# A nanobody against a transport-associated OB domain

The surface covered by this nanobody ran from the target's N-terminal strand, across an exposed phenylalanine, to a short helix bearing an arginine. The target was a transport-associated OB type 2 domain-containing protein from Hyphomicrobiales, possibly a single domain of it. All structures and binding effects described here were computed, and none has been tested by experiment.

Target sequence: MVAIIRPERLRISTPGAPRSTDADQRQSVIGTVADTVYAGPLRKYHVQAGTRMLTVREHVASGQQVYSPGDQVRVDWLRSDVRFVTL

Starting nanobody: QVQLQESGGGLVQAGDSLRLSCAASGRTISDYIMGWFRQAPGKEREFVAASNDGEVTTDSVKGRFTISRNNAKNTVYLQMNSLKPEDTAVYYCVAYRFFDVIDLNNPDDADYWGQGTQVTVSS

The two are predicted to dock like this:
Amino acid sequence: MVAIIRPERLRISTPGAPRSTDADQRQSVIGTVADTVYAGPLRKYHVQAGTRMLTVREHVASGQQVYSPGDQVRVDWLRSDVRFVTL
Amino acid sequence: QVQLQESGGGLVQAGDSLRLSCAASGRTISDYIMGWFRQAPGKEREFVAASNDGEVTTDSVKGRFTISRNNAKNTVYLQMNSLKPEDTAVYYCVAYRFFDVIDLNNPDDADYWGQGTQVTVSS
């Protein structure tokens, strides 16, 4: 039995950024960007949070904040986007 | 850091019901996948149930045990119905914090543990 969340469901922001209006429906962690990787129109962040690594995937768009290795970030997601599956 | 404290264990007879509570402090349980493990004498720790937006239970307790939560009281519950002698164990409340993929069955993936509460089911 595993709990999983898809990388495109994760959001990344600065730790001090205002929380969204749906914050009570969200879960979050503070982590440090370990790596930033580009794959076509996609940007992936690997974020170290405690002993765990999270993968955040977003579409590249103009005007976005872009994070670099070593940056502290908040990663958040909707609780409902976490799925329980049998492997 | 979250601290977890179980209560509600005891000695009951086969067929009885029992409700365990897990009071959390330090952090809100809405930030975690909350769950229950149990450890019978001489056995490894066994996953019982987990709750986030939905719930999941291990096959051996399916239909008998229900996990629930009250976010306002920062408390998680395990309702145990139709108890059997093989349900005798120490029951632990757990919280899973960090995930892309969490193996709910692996005790090492549960980041926070309560002290445990004993449940004994006599025949």
């Amino acid at each position: 039995m595993v709990a999983i969340i898809r990388p495109e469901r994760l959001r990344i922001s600065t730790p001090g950024a205002p929380r969204s209006t749906d914050a009570d429906q969200r879960q979050s962690v503070i982590g440090t960007v370990a790596d930033t990787v580009y794959a076509g129109p996609l940007r992936k962040y690997h974020v170290q949070a405690g002993t765990r690594m999270l993968t955040v995937r977003e579409h590249v768009a103009s005007g976005q904040q872009v994070y670099s290795p070593g940056d502290q970030v908040r990663v958040d997601w909707l609780r409902s986007d976490v799925r329980f599956v049998t492997l | 850091q979250v601290q977890l404290q179980e209560s509600g264990g005891g000695l009951v007879q086969a067929g009885d019901s029992l409700r365990l509570s897990c009071a959390a402090s330090g952090r809100t349980i809405s930030d975690y996948i909350m769950g229950w493990f149990r450890q019978a004498p001489g056995k490894e720790r066994e996953f019982v149930a987990a709750s986030n937006d939905g719930e999941v239970t291990t096959d051996s307790v399916k239909g008998r045990f229900t996990i629930s939560r009250n976010n306002a009281k920062n408390t998680v519950y395990l309702q145990m119905n139709s108890l059997k002698p093989e349900d005798t164990a120490v029951y632990y409340c757990v919280a899973y914090r960090f995930f892309d993929v969490i193996d709910l069955n692996n005790p090492d993936d549960a980041d926070y543990w309560g002290q445990g509460t004993q449940v004994t089911v006599s025949s």

Numbering runs sequentially along each chain and follows no antibody convention. At the start, the binder's CDR3 lay along the target's N-terminal strand, with binder D100, I102 and L104 pairing backbone to backbone with target I5, A3 and M1. Binder I33, V56 and L104 gathered around target F84, while CDR1 and CDR2 met target Q27, R79 and S80. The starting nanobody served as the first running best.

## 1. N52S

Computed binding went down with N52S in CDR2. The asparagine had hydrogen-bonded to target Q27 and the backbone of target R79, while resting against target R79 and F84. The serine design could not be placed reliably, but the shorter side chain probably failed to reach these partners.

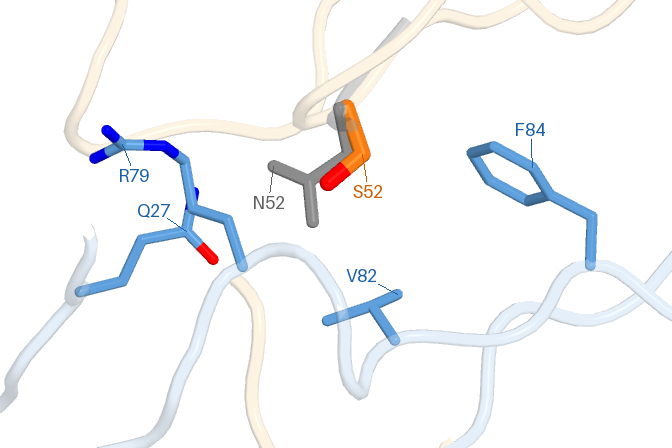
N52S is shown near target Q27, R79 and F84, with the old side chain gray, the new one orange and target residues blue. Each close-up shows one of several predicted models, with close polar atoms joined by dashes; the discussion ignores those that don't recur across predictions.

## 2. S30D

S30D in CDR1 left computed binding about level with the running best. A backbone hydrogen bond to target Q27 survived, the one to target R79 disappeared, and binder D31 gained one to target S28. The aspartate formed no salt bridge with target R79, so its charge apparently added little.

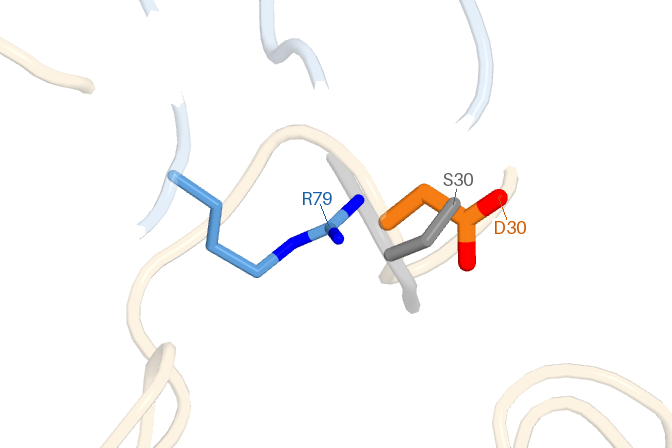
S30D is shown beside target R79.

## 3. D31E, Y32R and S51G

Together, D31E and Y32R in CDR1 and S51G in CDR2 scored below the running best. Before and after, positions 31 and 32 only grazed target Q27, and position 51 grazed target F84. Binder S30 lost its bond to target R79, but these marginal contacts neither explained the decline nor singled out an edit.

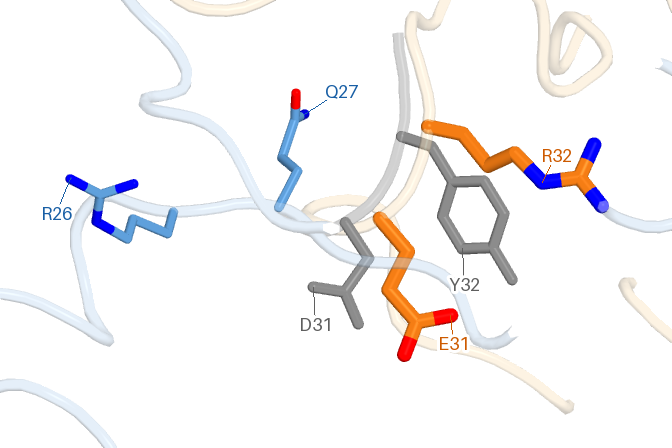
D31E and Y32R are shown with target R26 and Q27.

## 4. I33F

I33F in CDR1 was predicted to impair binding severely. The isoleucine had rested against target F84, and no dependable pose emerged with phenylalanine. Both are hydrophobic, which suggested a problem of shape: a broad, rigid ring may not fit where a branched chain did.

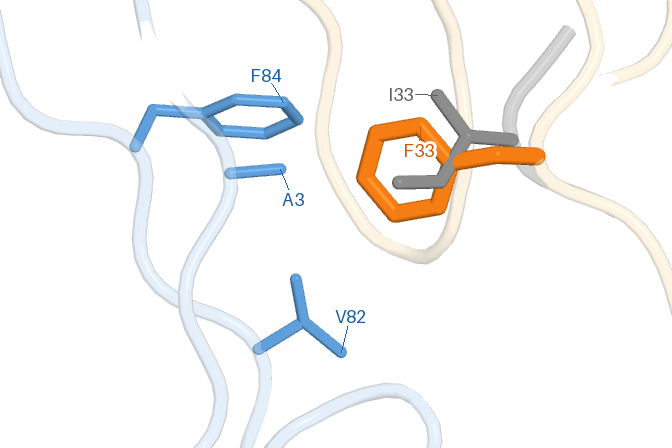
I33F is shown with target A3, V82 and F84.

## 5. A50M

With A50M in CDR2, computed binding went down sharply. The alanine had lightly brushed target F84, and the methionine design had no trustworthy placement. A light contact need not mean spare room, and the longer side chain plausibly crowded the target's ring or its binder neighbors.

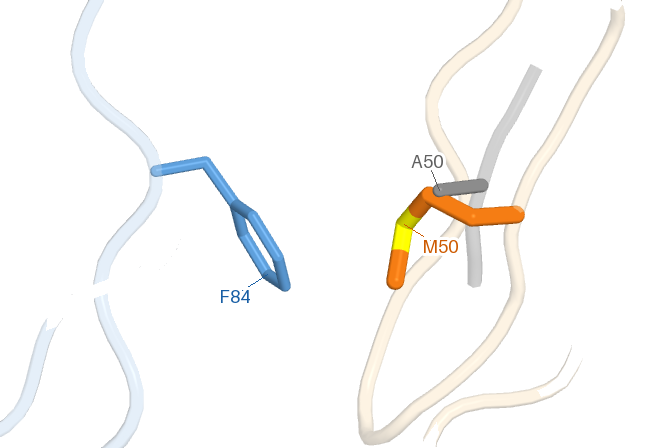
A50M is shown next to target F84.

## 6. N52D

N52D scored far below the running best, and its pose was uncertain. Aspartate keeps asparagine's shape but cannot donate a side-chain hydrogen bond. Losing the donor near target Q27 and the R79 backbone, and partly burying a charge beside target F84, probably outweighed any attraction to the arginine.

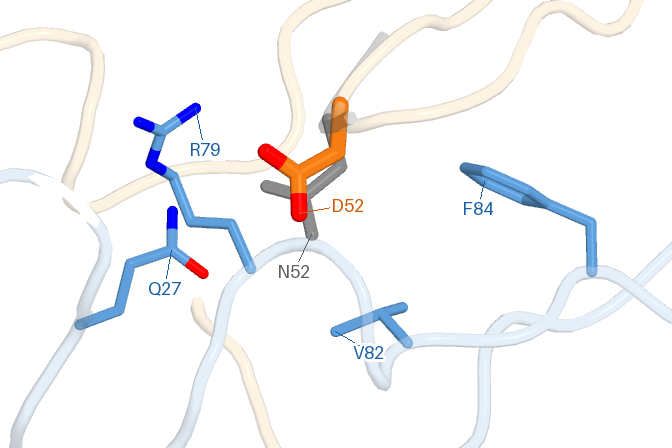
N52D is shown among target Q27, R79, V82 and F84.

## 7. S30Y, D53T and L104G

Computed binding fell steeply when S30Y, D53T and L104G were combined across the three CDRs. Binder S30 had bonded to target Q27 and R79, D53 had leaned on target R79 and S80, and L104 had covered target M1, V2, A3 and F84. No reliable pose remained. Removing the leucine side chain was a plausible cause, though this design did not isolate it.

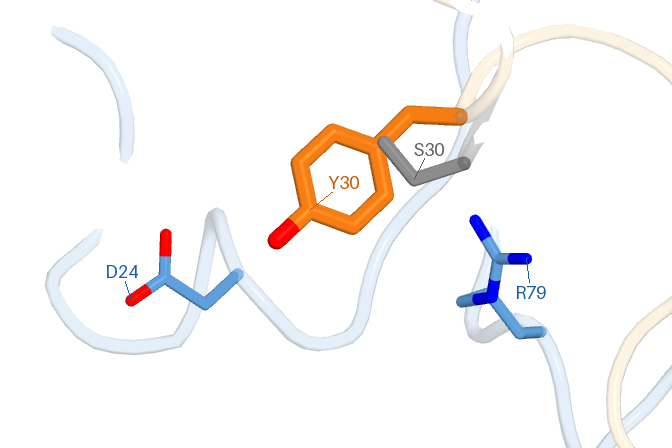
S30Y is shown with target D24 and R79.

## 8. V56F, D100W and I102V

The combination of V56F in CDR2 with D100W and I102V in CDR3 was predicted to impair binding. Binder V56 had touched target M1 and F84, while D100 and I102 had paired with the target's N-terminal strand. The added rings might have disturbed this fit, but without a credible pose the effects could not be separated.

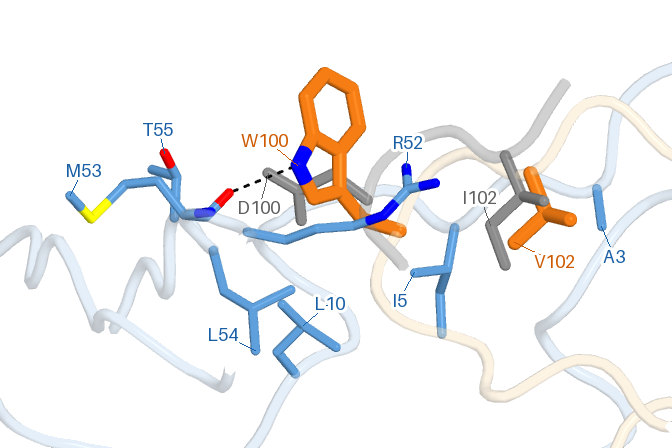
D100W and I102V are shown near target A3, I5, L54 and T55.

## 9. L104H

L104H in CDR3 sent computed binding far down. The leucine had joined backbone pairing at target M1 to nonpolar contact with target M1, V2, A3 and F84. The histidine design could not be positioned with confidence; a flat, polar ring presumably suited this greasy patch poorly.

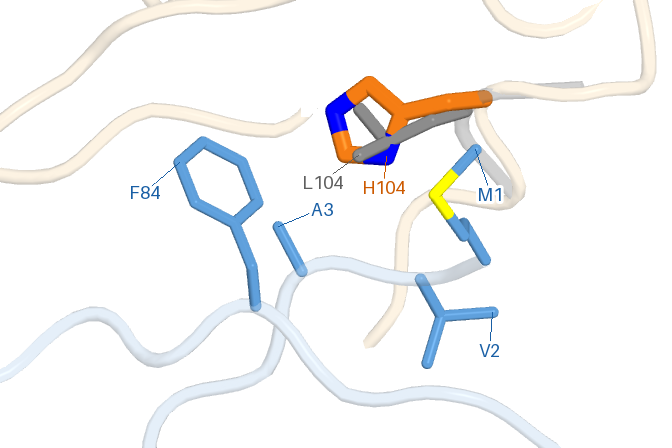
L104H is shown with target M1, V2, A3 and F84.

## 10. D100S

D100S in CDR3 scored about the same as the running best. Serine kept the backbone pairing with target I5 but gave up contact with target L54, and binder V101 lost a backbone bond to target R52. The aspartate's charge therefore seemed dispensable.

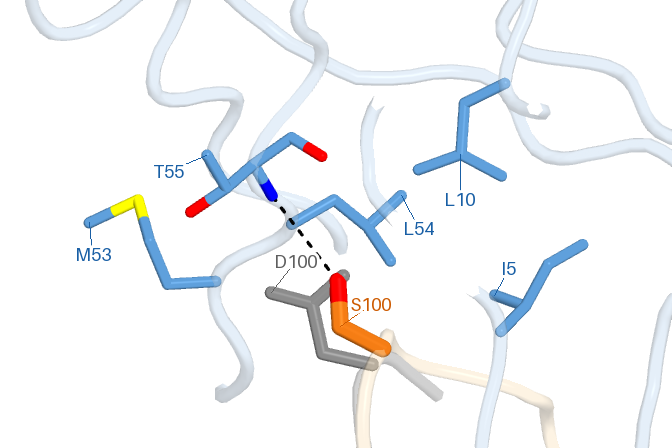
D100S is shown near target I5, L54 and T55.

## 11. D100Y

Computed binding hardly moved with D100Y. The pairing with target I5 persisted, and the ring met target P7 in place of L54. Binder F99 gained contact with target V29, while L104 slipped off target A3. The position appeared to tolerate this bulk without profiting from it.

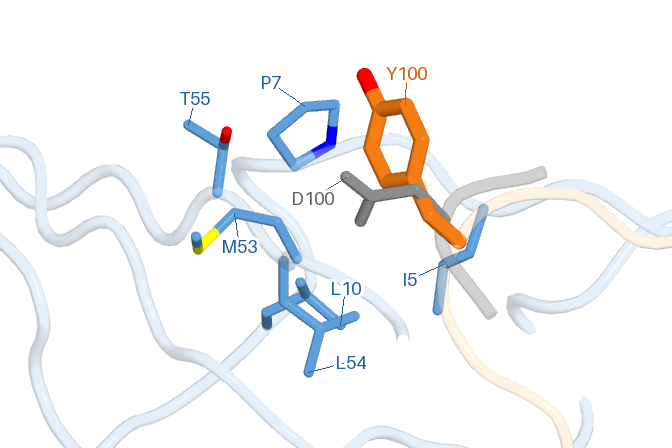
D100Y is shown near target I5, P7 and L54.

## 12. A50Y, F98V and I102F

A50Y in CDR2, with F98V and I102F in CDR3, was predicted to impair binding greatly. Binder A50 and F98 had only skimmed target F84 and V29, respectively, and I102 had paired with target A3. The new pose was unresolved. Crowding at position 50 would agree with design 5, although the other edits could also have contributed.

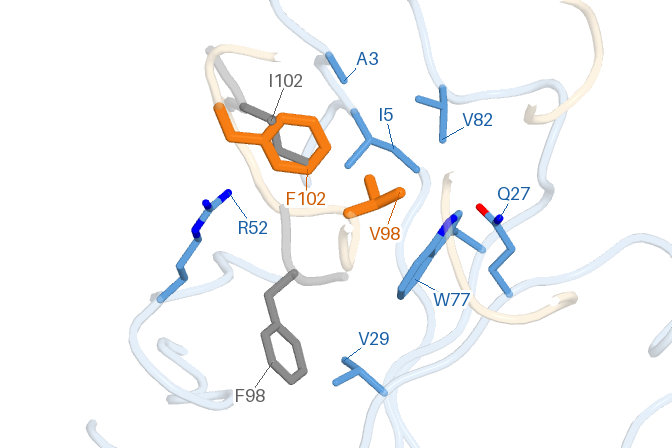
F98V and I102F are shown with target A3, I5, V29 and W77.

## 13. D100N

With D100N, computed binding went up substantially. Asparagine retained the backbone pairing with target I5, added hydrogen bonds to the backbones of target I5 and T55, and settled against T55. Its amide can both donate and accept, which likely let it bridge these segments as aspartate, serine and tyrosine had not.

Elsewhere, binder R97 bonded to target T51, F98 met target Q27, and D111 formed a salt bridge with target R52. Binder S30 and N52 loosened from target R79, and V101 from target I4. This design became the running best.

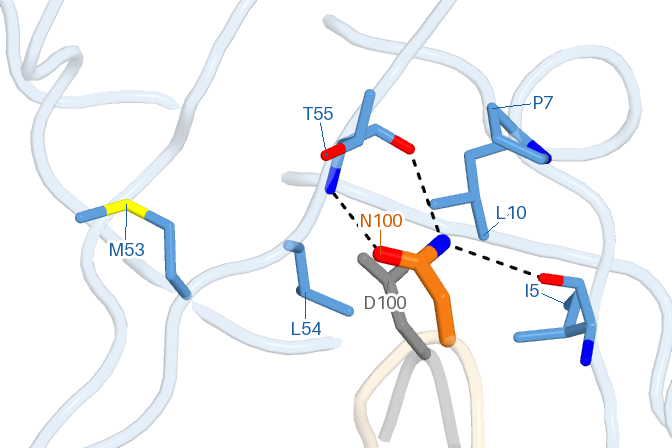
D100N is shown with target I5, L54 and T55.

## 14. R97E

R97E in CDR3 was predicted to improve binding further. The arginine had bonded to target T51 but held a positive charge close to target R52. Glutamate bonded to the backbone of target T51, and binder D111 also gained a bond to that residue. Relief of charge repulsion was a likely contributor, and R97E joined D100N in the running best.

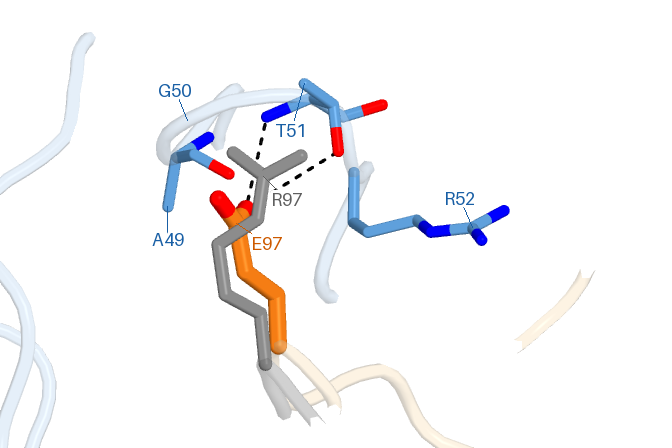
R97E is shown beside target T51 and R52.

## 15. V101Y

V101Y in CDR3 scored below the running best. The valine had made only glancing contact with target A3 and I4, whereas tyrosine lay against target V2 and I4. However, binder D108 lost its backbone bond to target R52, and D111 its bond to target T51. The extra packing may have cost more along the loop than it returned.

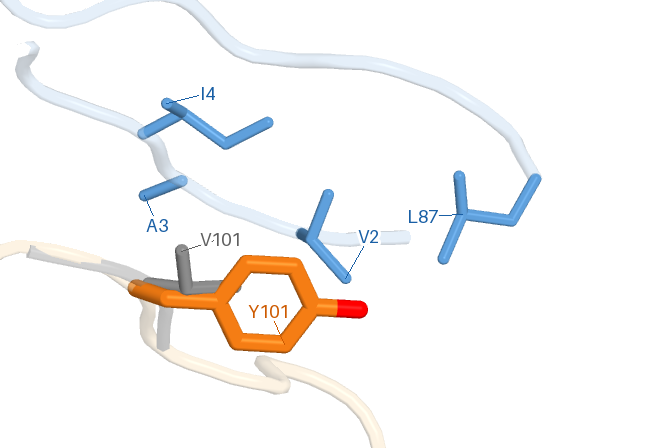
V101Y is shown with target V2, A3, I4 and L87.

## 16. D31N, D53L and N105Y

Computed binding went down with D31N, D53L and N105Y, spread across the CDRs. Binder N31 gained a bond to the backbone of target S28, and V101 met target V2 and I4. Against this, L53 kept contact with target S80 but not R79, and Y105 traded a hydrogen bond to the target M1 backbone for packing. Either loss might have mattered.

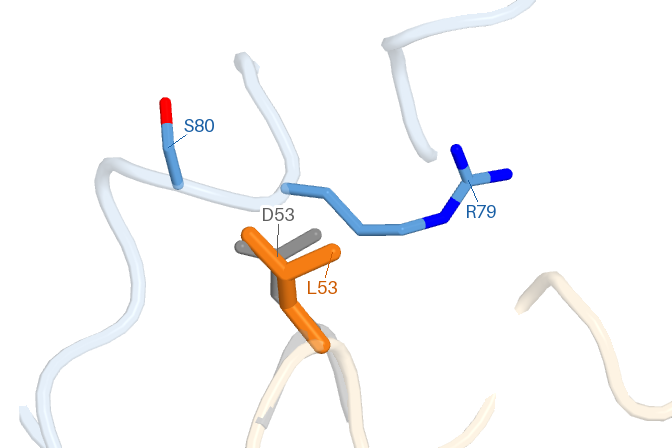
D53L is shown beside target R79 and S80.

## 17. N52Y, F98I and V101Y

N52Y, F98I and V101Y together scored above the running best. Binder Y52 kept the hydrogen bond to target Q27, added one to target W77, and lay against target R79 and V82 instead of F84. Binder I98 retained the phenylalanine's contact with target W77 but left Q27 and V82. Binder Y101 met target V2 and I4, with the same bonds lost as in design 15. CDR1 rearranged its backbone bonds, and framework F47 reached target M1.

Because V101Y alone had lowered computed binding, the gain probably depended on one or both other edits. The smaller I98 may have made room for Y52, though neither was tested alone. All three were carried into the running best.

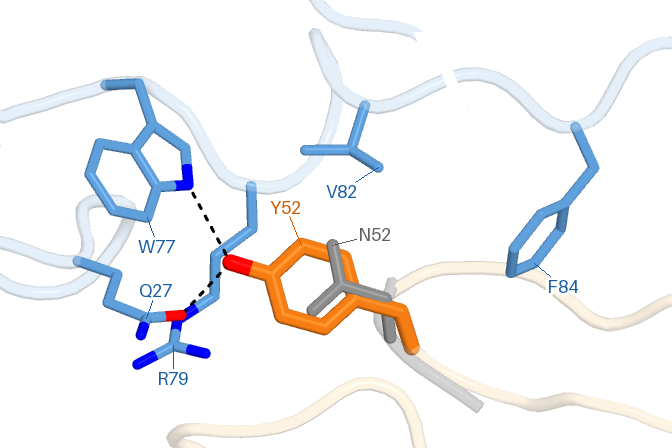
N52Y is shown among target Q27, W77, R79 and V82.

## 18. L104Q

A large drop in computed binding followed L104Q. Glutamine preserved the backbone pairing and contact with target M1 but lost target V2, A3 and F84. Although binder Y52 now touched target F84, binder F47, D53 and V56 each lost a contact. Backbone pairing alone seemed unable to replace the leucine's hydrophobic fit.

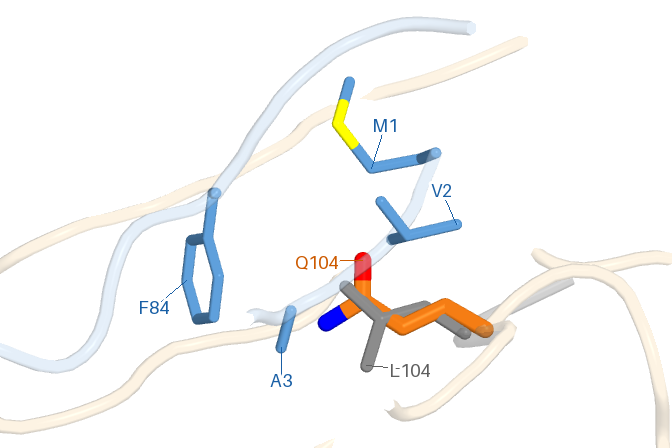
L104Q is shown with target M1, V2, A3 and F84.

## 19. Y52K, Y101N and L104I

The design carrying Y52K, Y101N and L104I scored far below the running best and had no convincing pose. The edits removed the ring bonded to target Q27 and W77, removed the ring against target V2 and I4, and reshaped the side chain beside target F84. Lysine might also have been repelled by target R79, but no single cause could be assigned.

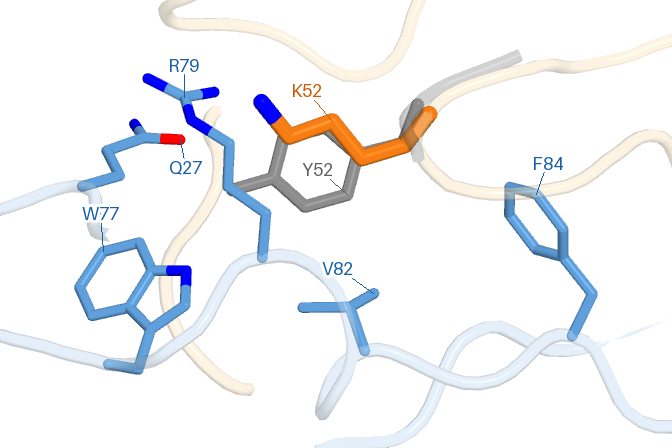
Y52K, laid onto the earlier design's pose, is shown with target Q27, W77, R79 and V82.

## What the target wants from a binder

Design 17 was the overall best, carrying N52Y, R97E, F98I, D100N and V101Y. Its modeled interface was confident, and its predicted binding was far better than that of the starting nanobody.

Final nanobody: QVQLQESGGGLVQAGDSLRLSCAASGRTISDYIMGWFRQAPGKEREFVAASYDGEVTTDSVKGRFTISRNNAKNTVYLQMNSLKPEDTAVYYCVAYEIFNYIDLNNPDDADYWGQGTQVTVSS

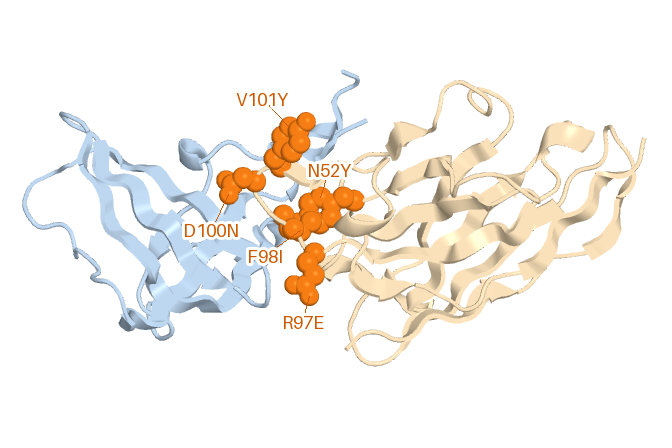
The final complex is shown with the target pale blue, the binder pale orange and side chains that differ from the start as orange spheres.

The predictions favored a CDR3 paired with the target's N-terminal strand through binder positions 100, 102 and 104. They preferred asparagine at 100, able to bond to the backbones of target I5 and T55, and leucine at 104, covering target M1, V2, A3 and F84. Around target F84, they favored keeping the compact nonpolar binder residues I33, A50 and V56.

Near target R52, the models preferred glutamate to arginine at binder position 97. At binder position 52, they favored a neutral hydrogen-bonding side chain that reached target Q27: asparagine, or tyrosine in company with I98 and Y101. The predictions argued against extra bulk at binder positions 33 and 50, polar replacements at 104, serine or aspartate at 52, and tyrosine at 101 on its own.